# Refining a minibinder against an AsnC family transcriptional regulator

The target, an AsnC family transcriptional regulator from Bacillota: MQPLDSIDLAIVKTLQENARSSYQDIATQVGVSRVTINERIRKLIENGVIEGFHARINAQRIGYQVTAIVGLTTVQGCEAYRTTKELQQIVEVEEVHVVTGRYDYLVKVRAQDNEDLLHILFNKIDQVYGFQRAETMMVLSSPIEKCGIDIQQILNNSQAVIKE

The starting design, a 76-residue minibinder: MNKEELLELVRDWREQIKKRKHFSEKQKEHLDSMIESLVDYARDNLGLPDSEIKEMFKEIIEDFPDILEEIKKKLQ

Modelled complex:
Amino acid sequence: MQPLDSIDLAIVKTLQENARSSYQDIATQVGVSRVTINERIRKLIENGVIEGFHARINAQRIGYQVTAIVGLTTVQGCEAYRTTKELQQIVEVEEVHVVTGRYDYLVKVRAQDNEDLLHILFNKIDQVYGFQRAETMMVLSSPIEKCGIDIQQILNNSQAVIKE
Amino acid sequence: MNKEELLELVRDWREQIKKRKHFSEKQKEHLDSMIESLVDYARDNLGLPDSEIKEMFKEIIEDFPDILEEIKKKLQ
Repeated sequence: MQPLDSIDLAIVKTLQENARSSYQDIATQVGVSRVTINERIRKLIENGVIEGFHARINAQRIGYQVTAIVGLTTVQGCEAYRTTKELQQIVEVEEVHVVTGRYDYLVKVRAQDNEDLLHILFNKIDQVYGFQRAETMMVLSSPIEKCGIDIQQILNNSQAVIKE
Repeated sequence: MNKEELLELVRDWREQIKKRKHFSEKQKEHLDSMIESLVDYARDNLGLPDSEIKEMFKEIIEDFPDILEEIKKKLQ
């Protein structure tokens, strides 16, 4: 994979700040043609640097007031893909991470309230392939939830790395 | 979270556990572990003395002694 040049990084930075920026506005800010911006964004998408464009939804404002992280342990020898496939079927599961340490998975859950959380834990998560044990950590606040690493902050801290 | 918010959370969990008729042994262990993490938060993050923690969790332990066995031992 070719390293990102200064034009690529400026595009990613601009879109990270406002994904609805027009290609013309980006071109003006970066100092290149709109055709160049269009070609670079196409390549950034094709190469997987830009994974897509999606709305970020505030779960609490649509009635999902409770967040929990579930440390999940499965029986020895279970295939992770089967467990993760079953976890994927649970609509309230937002993230699944396969981890090292005392758990095999960390599962982020959004629930409407604690009654709903209890139902999700005992009727859905506890039923997945290979389930052995779960420990639930109630999320008391989420003061940082980003869509990704702040490219501007990285540029400020590591300018020599980004030179062409 | 502050002490009052934690107390509200404990009271809400007390109500949710009370509504459910039956728990498997694994479910009891899960609840015990989850409530224990709230006890730990009260002690380690809020710095509450043991007497205040005991009072905060008194009713949930009294209502569910067979579920919260480890917490009951921890707080005696």

The site on the target had two adjoining parts. A helical stretch presented polar Asn114, Glu115 and Asp126 around hydrophobic Leu117, Leu118, Leu121 and Phe122. Beyond Phe131, a strand carried Arg133, Ala134, Glu135, Thr136 and Met138, followed by Leu140 in a loop. The binder faced this surface with its first two helices and the loop between them. Residues numbered above 100 are the target's, and the rest are the binder's unless noted.

All structures and outcomes here were computed by a model, not measured at the bench.

## Step 1: D12S + Q16V + H30L + L31E

Computed binding went down sharply with these four swaps, and the model could not place the binder reliably. Asp12 had hydrogen-bonded to Asn114, Gln16 had rested on Asn114 and Glu115, and His30 had hydrogen-bonded to Thr136. L31E also put a charge where leucine had met Phe122, a likely cost, though no swap was tested alone.

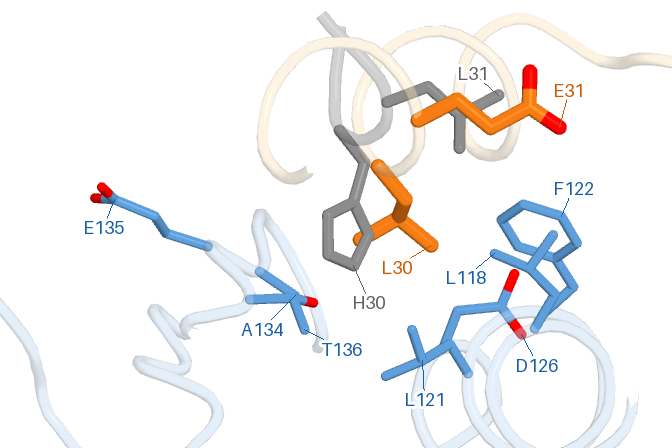
H30L + L31E near Leu121, Phe122 and Thr136, with old side chains gray, new ones orange and target residues blue. The close-ups each come from a single predicted structure, whose polar contacts are dashed; the text counts only contacts that most of the models share.

## Step 2: W13V + K19Q + K26E + L31V

By the model, this variant was far less likely to bind than the starting design, and its position was uncertain. Valine probably could not cover what Trp13 had: Asn114, Leu117, Leu118 and Met138. The other swaps removed the charge paired with Glu115, reversed the one beside Phe131 and shortened a side chain touching Phe122.

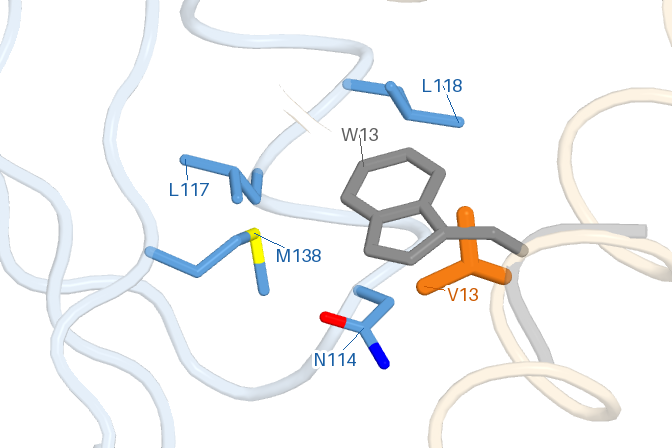
W13V beside Asn114, Leu117, Leu118 and Met138.

## Step 3: R20L

R20L left computed binding about level, so the starting design remained the current lead. In the binder's loop, Arg20 had lain against Leu118 and Phe122, whereas leucine reached only Phe122. Elsewhere, Lys26 and Gln27 gained hydrogen bonds to the target's backbone. The arginine's charge appeared dispensable.

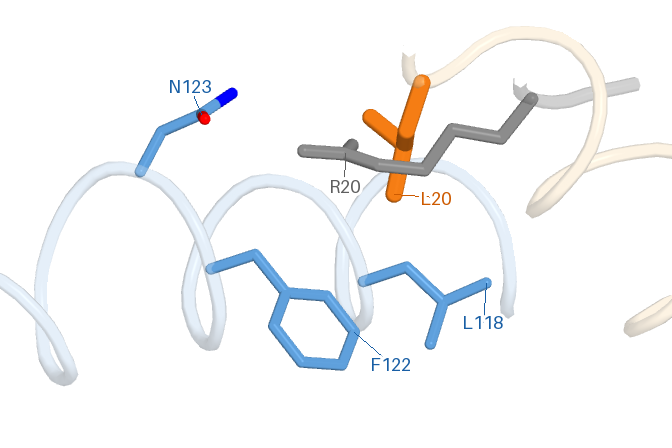
R20L with Leu118, Phe122 and Asn123.

## Step 4: R20Y

With R20Y, computed binding went up, and this became the current lead. Tyrosine touched Leu118 and Phe122 just as arginine had, while His30 lost contact with Phe122, so the contacts alone did not explain the gain. A flat aromatic ring may suit that hydrophobic pair better than a flexible, charged chain.

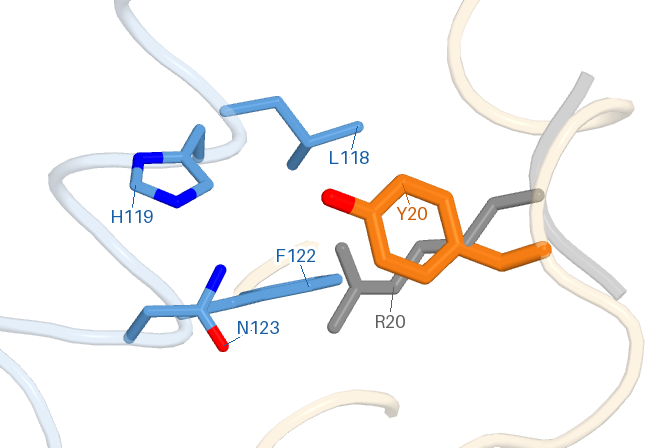
R20Y next to Leu118, His119 and Phe122.

## Step 5: L31F

L31F made the design less likely to bind, by the model, and was dropped. Phenylalanine kept leucine's contact with Phe122 and added Leu118, and His30 regained Phe122. The extra contacts did not help, perhaps because the larger ring crowded its neighbors.

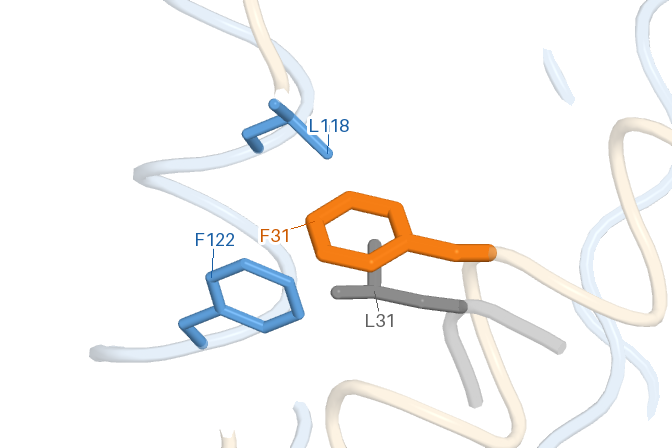
L31F against Leu118 and Phe122.

## Step 6: Q16H + Y20F + Q27D + Y41R

These swaps sent computed binding far down and left no dependable complex. Q27D brought a charge to a position that had touched Phe122, and Y41R did the same at Leu140, both plausibly poor matches. The effects of histidine near Asn114 and Glu115, and of removing Tyr20's hydroxyl, could not be separated out.

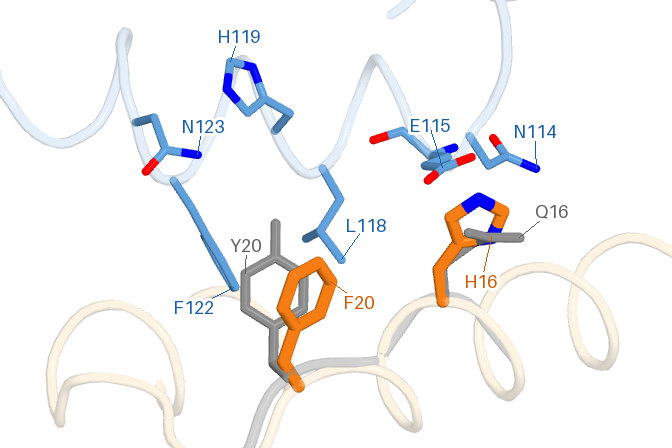
Y20F + Q16H, laid onto the earlier design's pose, near Asn114, Glu115, Leu118 and Phe122.

## Step 7: W13L + E29D + I35L + L38Y

The model found this variant more likely to bind, and all four swaps were carried forward. Leu13 only grazed Asn114 and Leu118, giving up tryptophan's broad coverage, and Tyr20 lost Leu118. However, two helix 2 positions with no previous steady contact joined in: Asp29 formed a salt bridge with Arg133, and Tyr38 settled against Met138 and Leu140. Ser33 also gained a hydrogen bond to the Thr136 backbone, while position 35 stayed off the interface. Better engagement of the strand may have outweighed the losses, but no single swap could be credited.

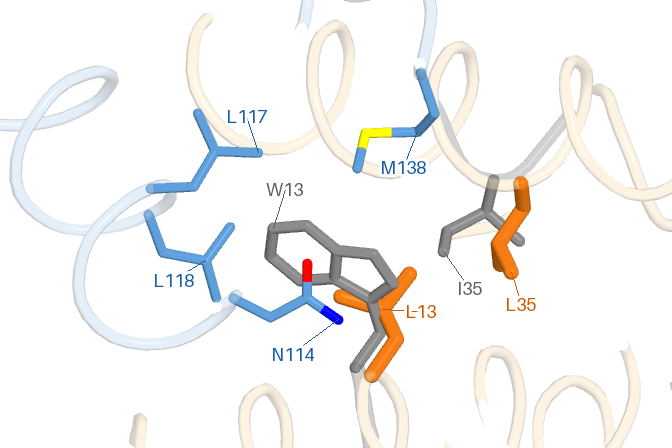
W13L + I35L shown with Asn114, Leu117, Leu118 and Met138.

## Step 8: L9Q + Q27M

Computed binding rose with L9Q + Q27M, which became the current lead. Leu9 had only brushed Asn114 and Leu140, whereas glutamine hydrogen-bonded to Asn114. Met27 lay on Phe122 as glutamine had, but offered the ring a nonpolar partner, and Tyr20 recovered Leu118. Either swap, or both, could have been responsible.

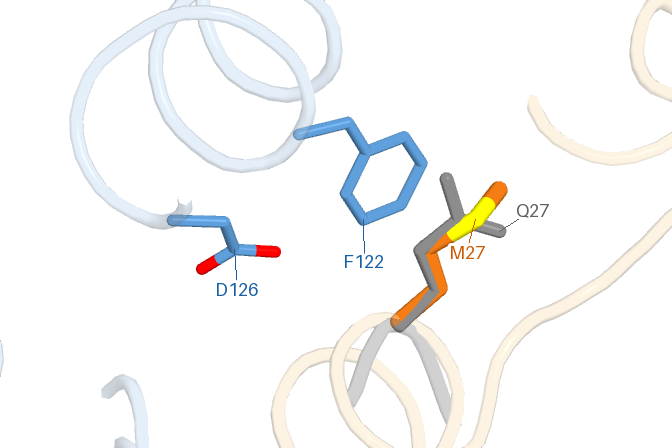
Q27M beside Phe122 and Asp126.

## Step 9: R14Y

R14Y lowered computed binding. Neither residue at this helix 1 position touched the target steadily, yet the hydrogen bond from Gln9 to Asn114 disappeared. The effect was presumably indirect, perhaps through how the helix sat.

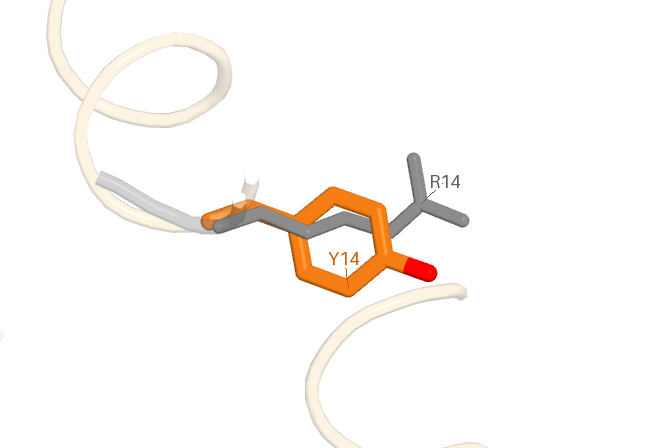
R14Y, with no target residue close enough to draw.

## Step 10: M1F + D12E + K19R + D29E

This set was much less likely to bind, by the model. Each position kept its partner: Leu140, Asn114, Glu115 and Arg133, respectively. But Glu29, one methylene longer than aspartate, came close to the like-charged Glu135, and Gln9 lost its bond to Asn114. Both changes may have contributed.

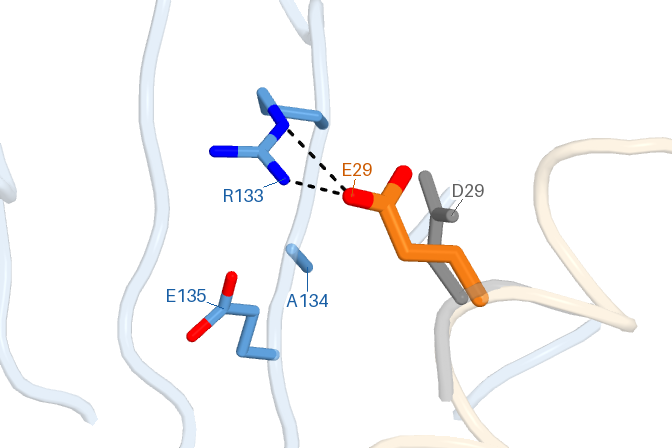
D29E near Arg133, Ala134 and Glu135.

## Step 11: N45E

Computed binding was essentially unchanged by N45E, and the swap was not kept. Neither asparagine nor glutamate at this helix 2 position had a lasting contact with the target.

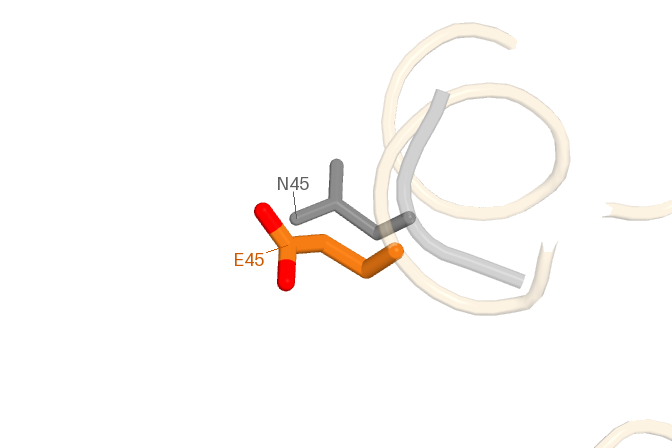
N45E, with no target residue in drawing range.

## Step 12: M1Y + I17V + K26E + D29P

A large fall in computed binding followed these swaps. Pro29 still touched Arg133 but could not form the salt bridge, and proline tends to disrupt helices. Glu26 kept Phe131 but lost lysine's contact with acidic Asp126. Positions 1 and 17 retained their contacts, making the helix 2 swaps the likelier causes.

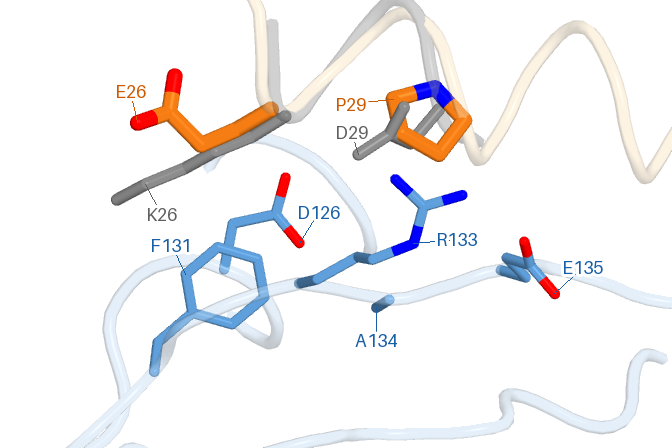
D29P + K26E alongside Asp126, Phe131 and Arg133.

## Step 13: Q16R + M34L

Q16R + M34L drove computed binding steeply down. Arg16 gained a salt bridge with Glu115 but left Asn114. Leu34 held Thr136 and Met138 but missed Leu118, which methionine had reached, and His30 lost Ala134. Methionine's longer, unbranched chain may have been needed to span the target's helix and strand, although Q16R could also have been at fault.

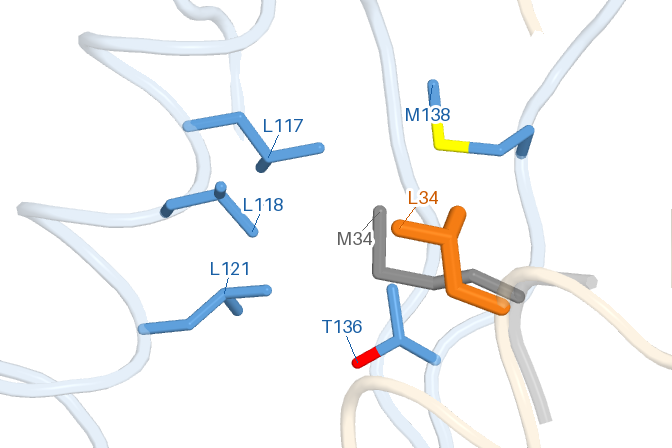
M34L among Leu118, Leu121, Thr136 and Met138.

## Step 14: D29T + Y38R

By the model, binding became far less likely with this pair, and no trustworthy arrangement emerged. Threonine removed the charge that had paired with Arg133, and arginine replaced the ring lying on Met138 and Leu140. This fitted the idea that the contacts gained in step 7 mattered.

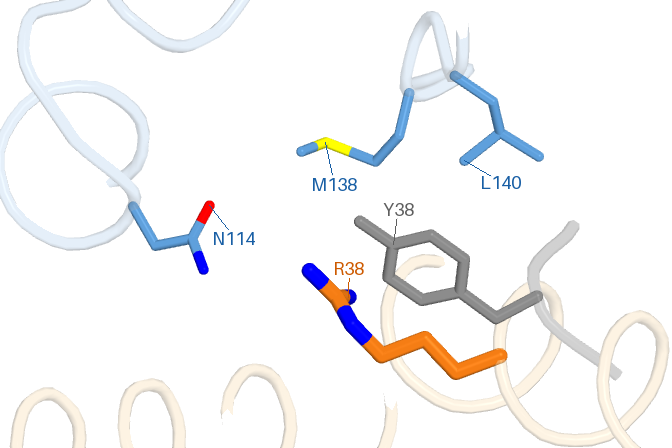
Y38R with Asn114, Met138 and Leu140.

## Step 15: H30V + S37F + Y38M + Y41G

Computed binding went down with these helix 2 swaps. Val30 stayed on Leu121 and Phe122 but lacked histidine's hydrogen bonds to Asp126 and Thr136. Positions 38 and 41 let go of Leu140, and Ser33 and Met34 lost their bonds to the Thr136 backbone. Phe37 spread over Glu135, Thr136 and Met137, where serine had only skimmed Met138, and may have offset some of the loss.

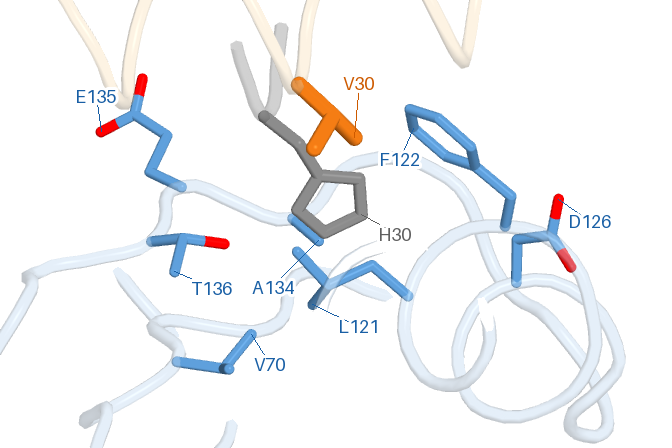
H30V facing Leu121, Phe122, Asp126 and Thr136.

## Step 16: Q76N

Q76N was about as likely to bind as the current lead, by the model, and was not adopted. The binder's C-terminal residue had no steady hold on the target in either form.

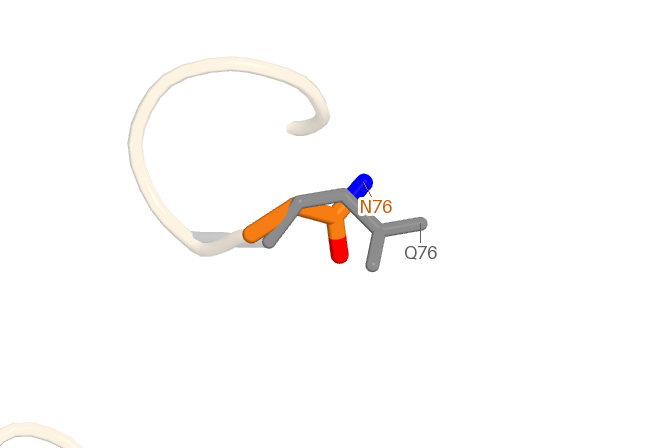
Q76N, with no target residue near enough to show.

## Step 17: K19R + H30R + Y38F + Y41F

Together these swaps cut computed binding heavily, and the binder's placement became unclear. Three were conservative, keeping a positive charge for Glu115 and aromatic rings for Met138 and Leu140. Suspicion therefore fell on H30R, which put a long, charged chain where histidine had nestled against Leu121, Phe122 and Ala134, but it was not isolated.

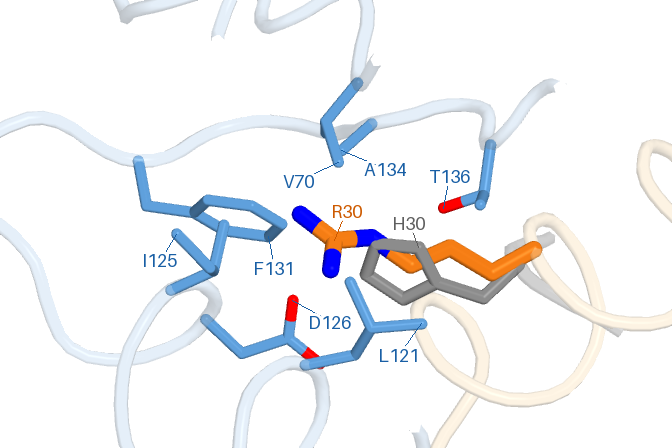
H30R, laid onto the earlier design's pose, near Leu121, Asp126, Ala134 and Thr136.

## Step 18: H30S

On its own, H30S brought computed binding far down. Serine lost Leu121 and the hydrogen bonds to Asp126 and Thr136, keeping only faint contact with Phe122 and Ala134. Histidine apparently supplied both a ring to fill the space and nitrogens to satisfy nearby polar groups, consistent with the declines in the leucine, valine and arginine variants.

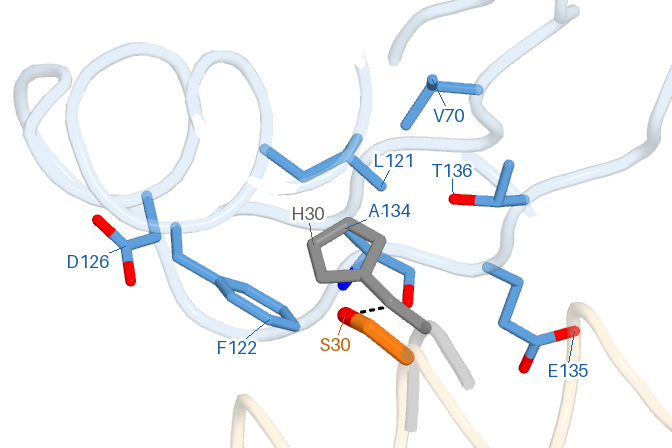
H30S with Leu121, Phe122, Asp126, Ala134 and Thr136.

## Step 19: Q9L + Y20R

Restoring these two starting residues made binding less likely, by the model. Leu9 could not hydrogen-bond to Asn114, Leu13 also lost that residue, and Arg20 touched Phe122 without Leu118. This agreed with steps 4 and 8, without separating the two swaps.

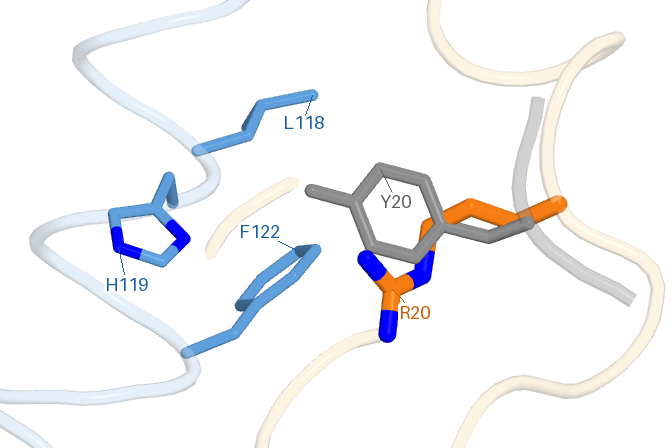
Y20R beside Leu118, His119 and Phe122.

## The final design: L9Q + W13L + R20Y + Q27M + E29D + I35L + L38Y

The best design was the one reached in step 8. By the model, it was far more likely to bind than the start, and its interface was predicted with confidence.

Its sequence: MNKEELLEQVRDLREQIKKYKHFSEKMKDHLDSMLESYVDYARDNLGLPDSEIKEMFKEIIEDFPDILEEIKKKLQ

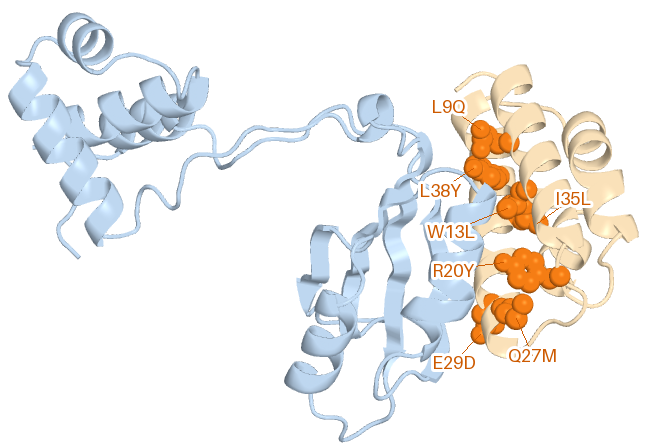
The whole final complex, with the target pale blue, the binder pale orange and side chains that differ from the start as orange spheres.

## What this target wants from a binder

The predictions favored a binder that spanned the target's helix and strand. His30 had the clearest support, combining hydrophobic contact with hydrogen bonds to Asp126 and Thr136. Around Leu118 and Phe122, the favored side chains were aromatic or nonpolar: Tyr20 and Leu31, each backed by a single swap, and Met27 and Met34, supported only in combinations.

Combined swaps also pointed to a short acid at position 29 for Arg133, and tyrosines at 38 and 41 over the Met138 and Leu140 patch. On helix 1, the preferred design met Asn114 with polar Gln9 and Asp12, and Glu115 with Lys19.

The predictions argued against replacing His30 or enlarging Leu31 to phenylalanine. Less directly, they disfavored new charges against Phe122 or Leu140, a longer acid near Glu135, and proline in helix 2. Swaps away from the interface brought no computed gain, and one at position 14 carried a cost.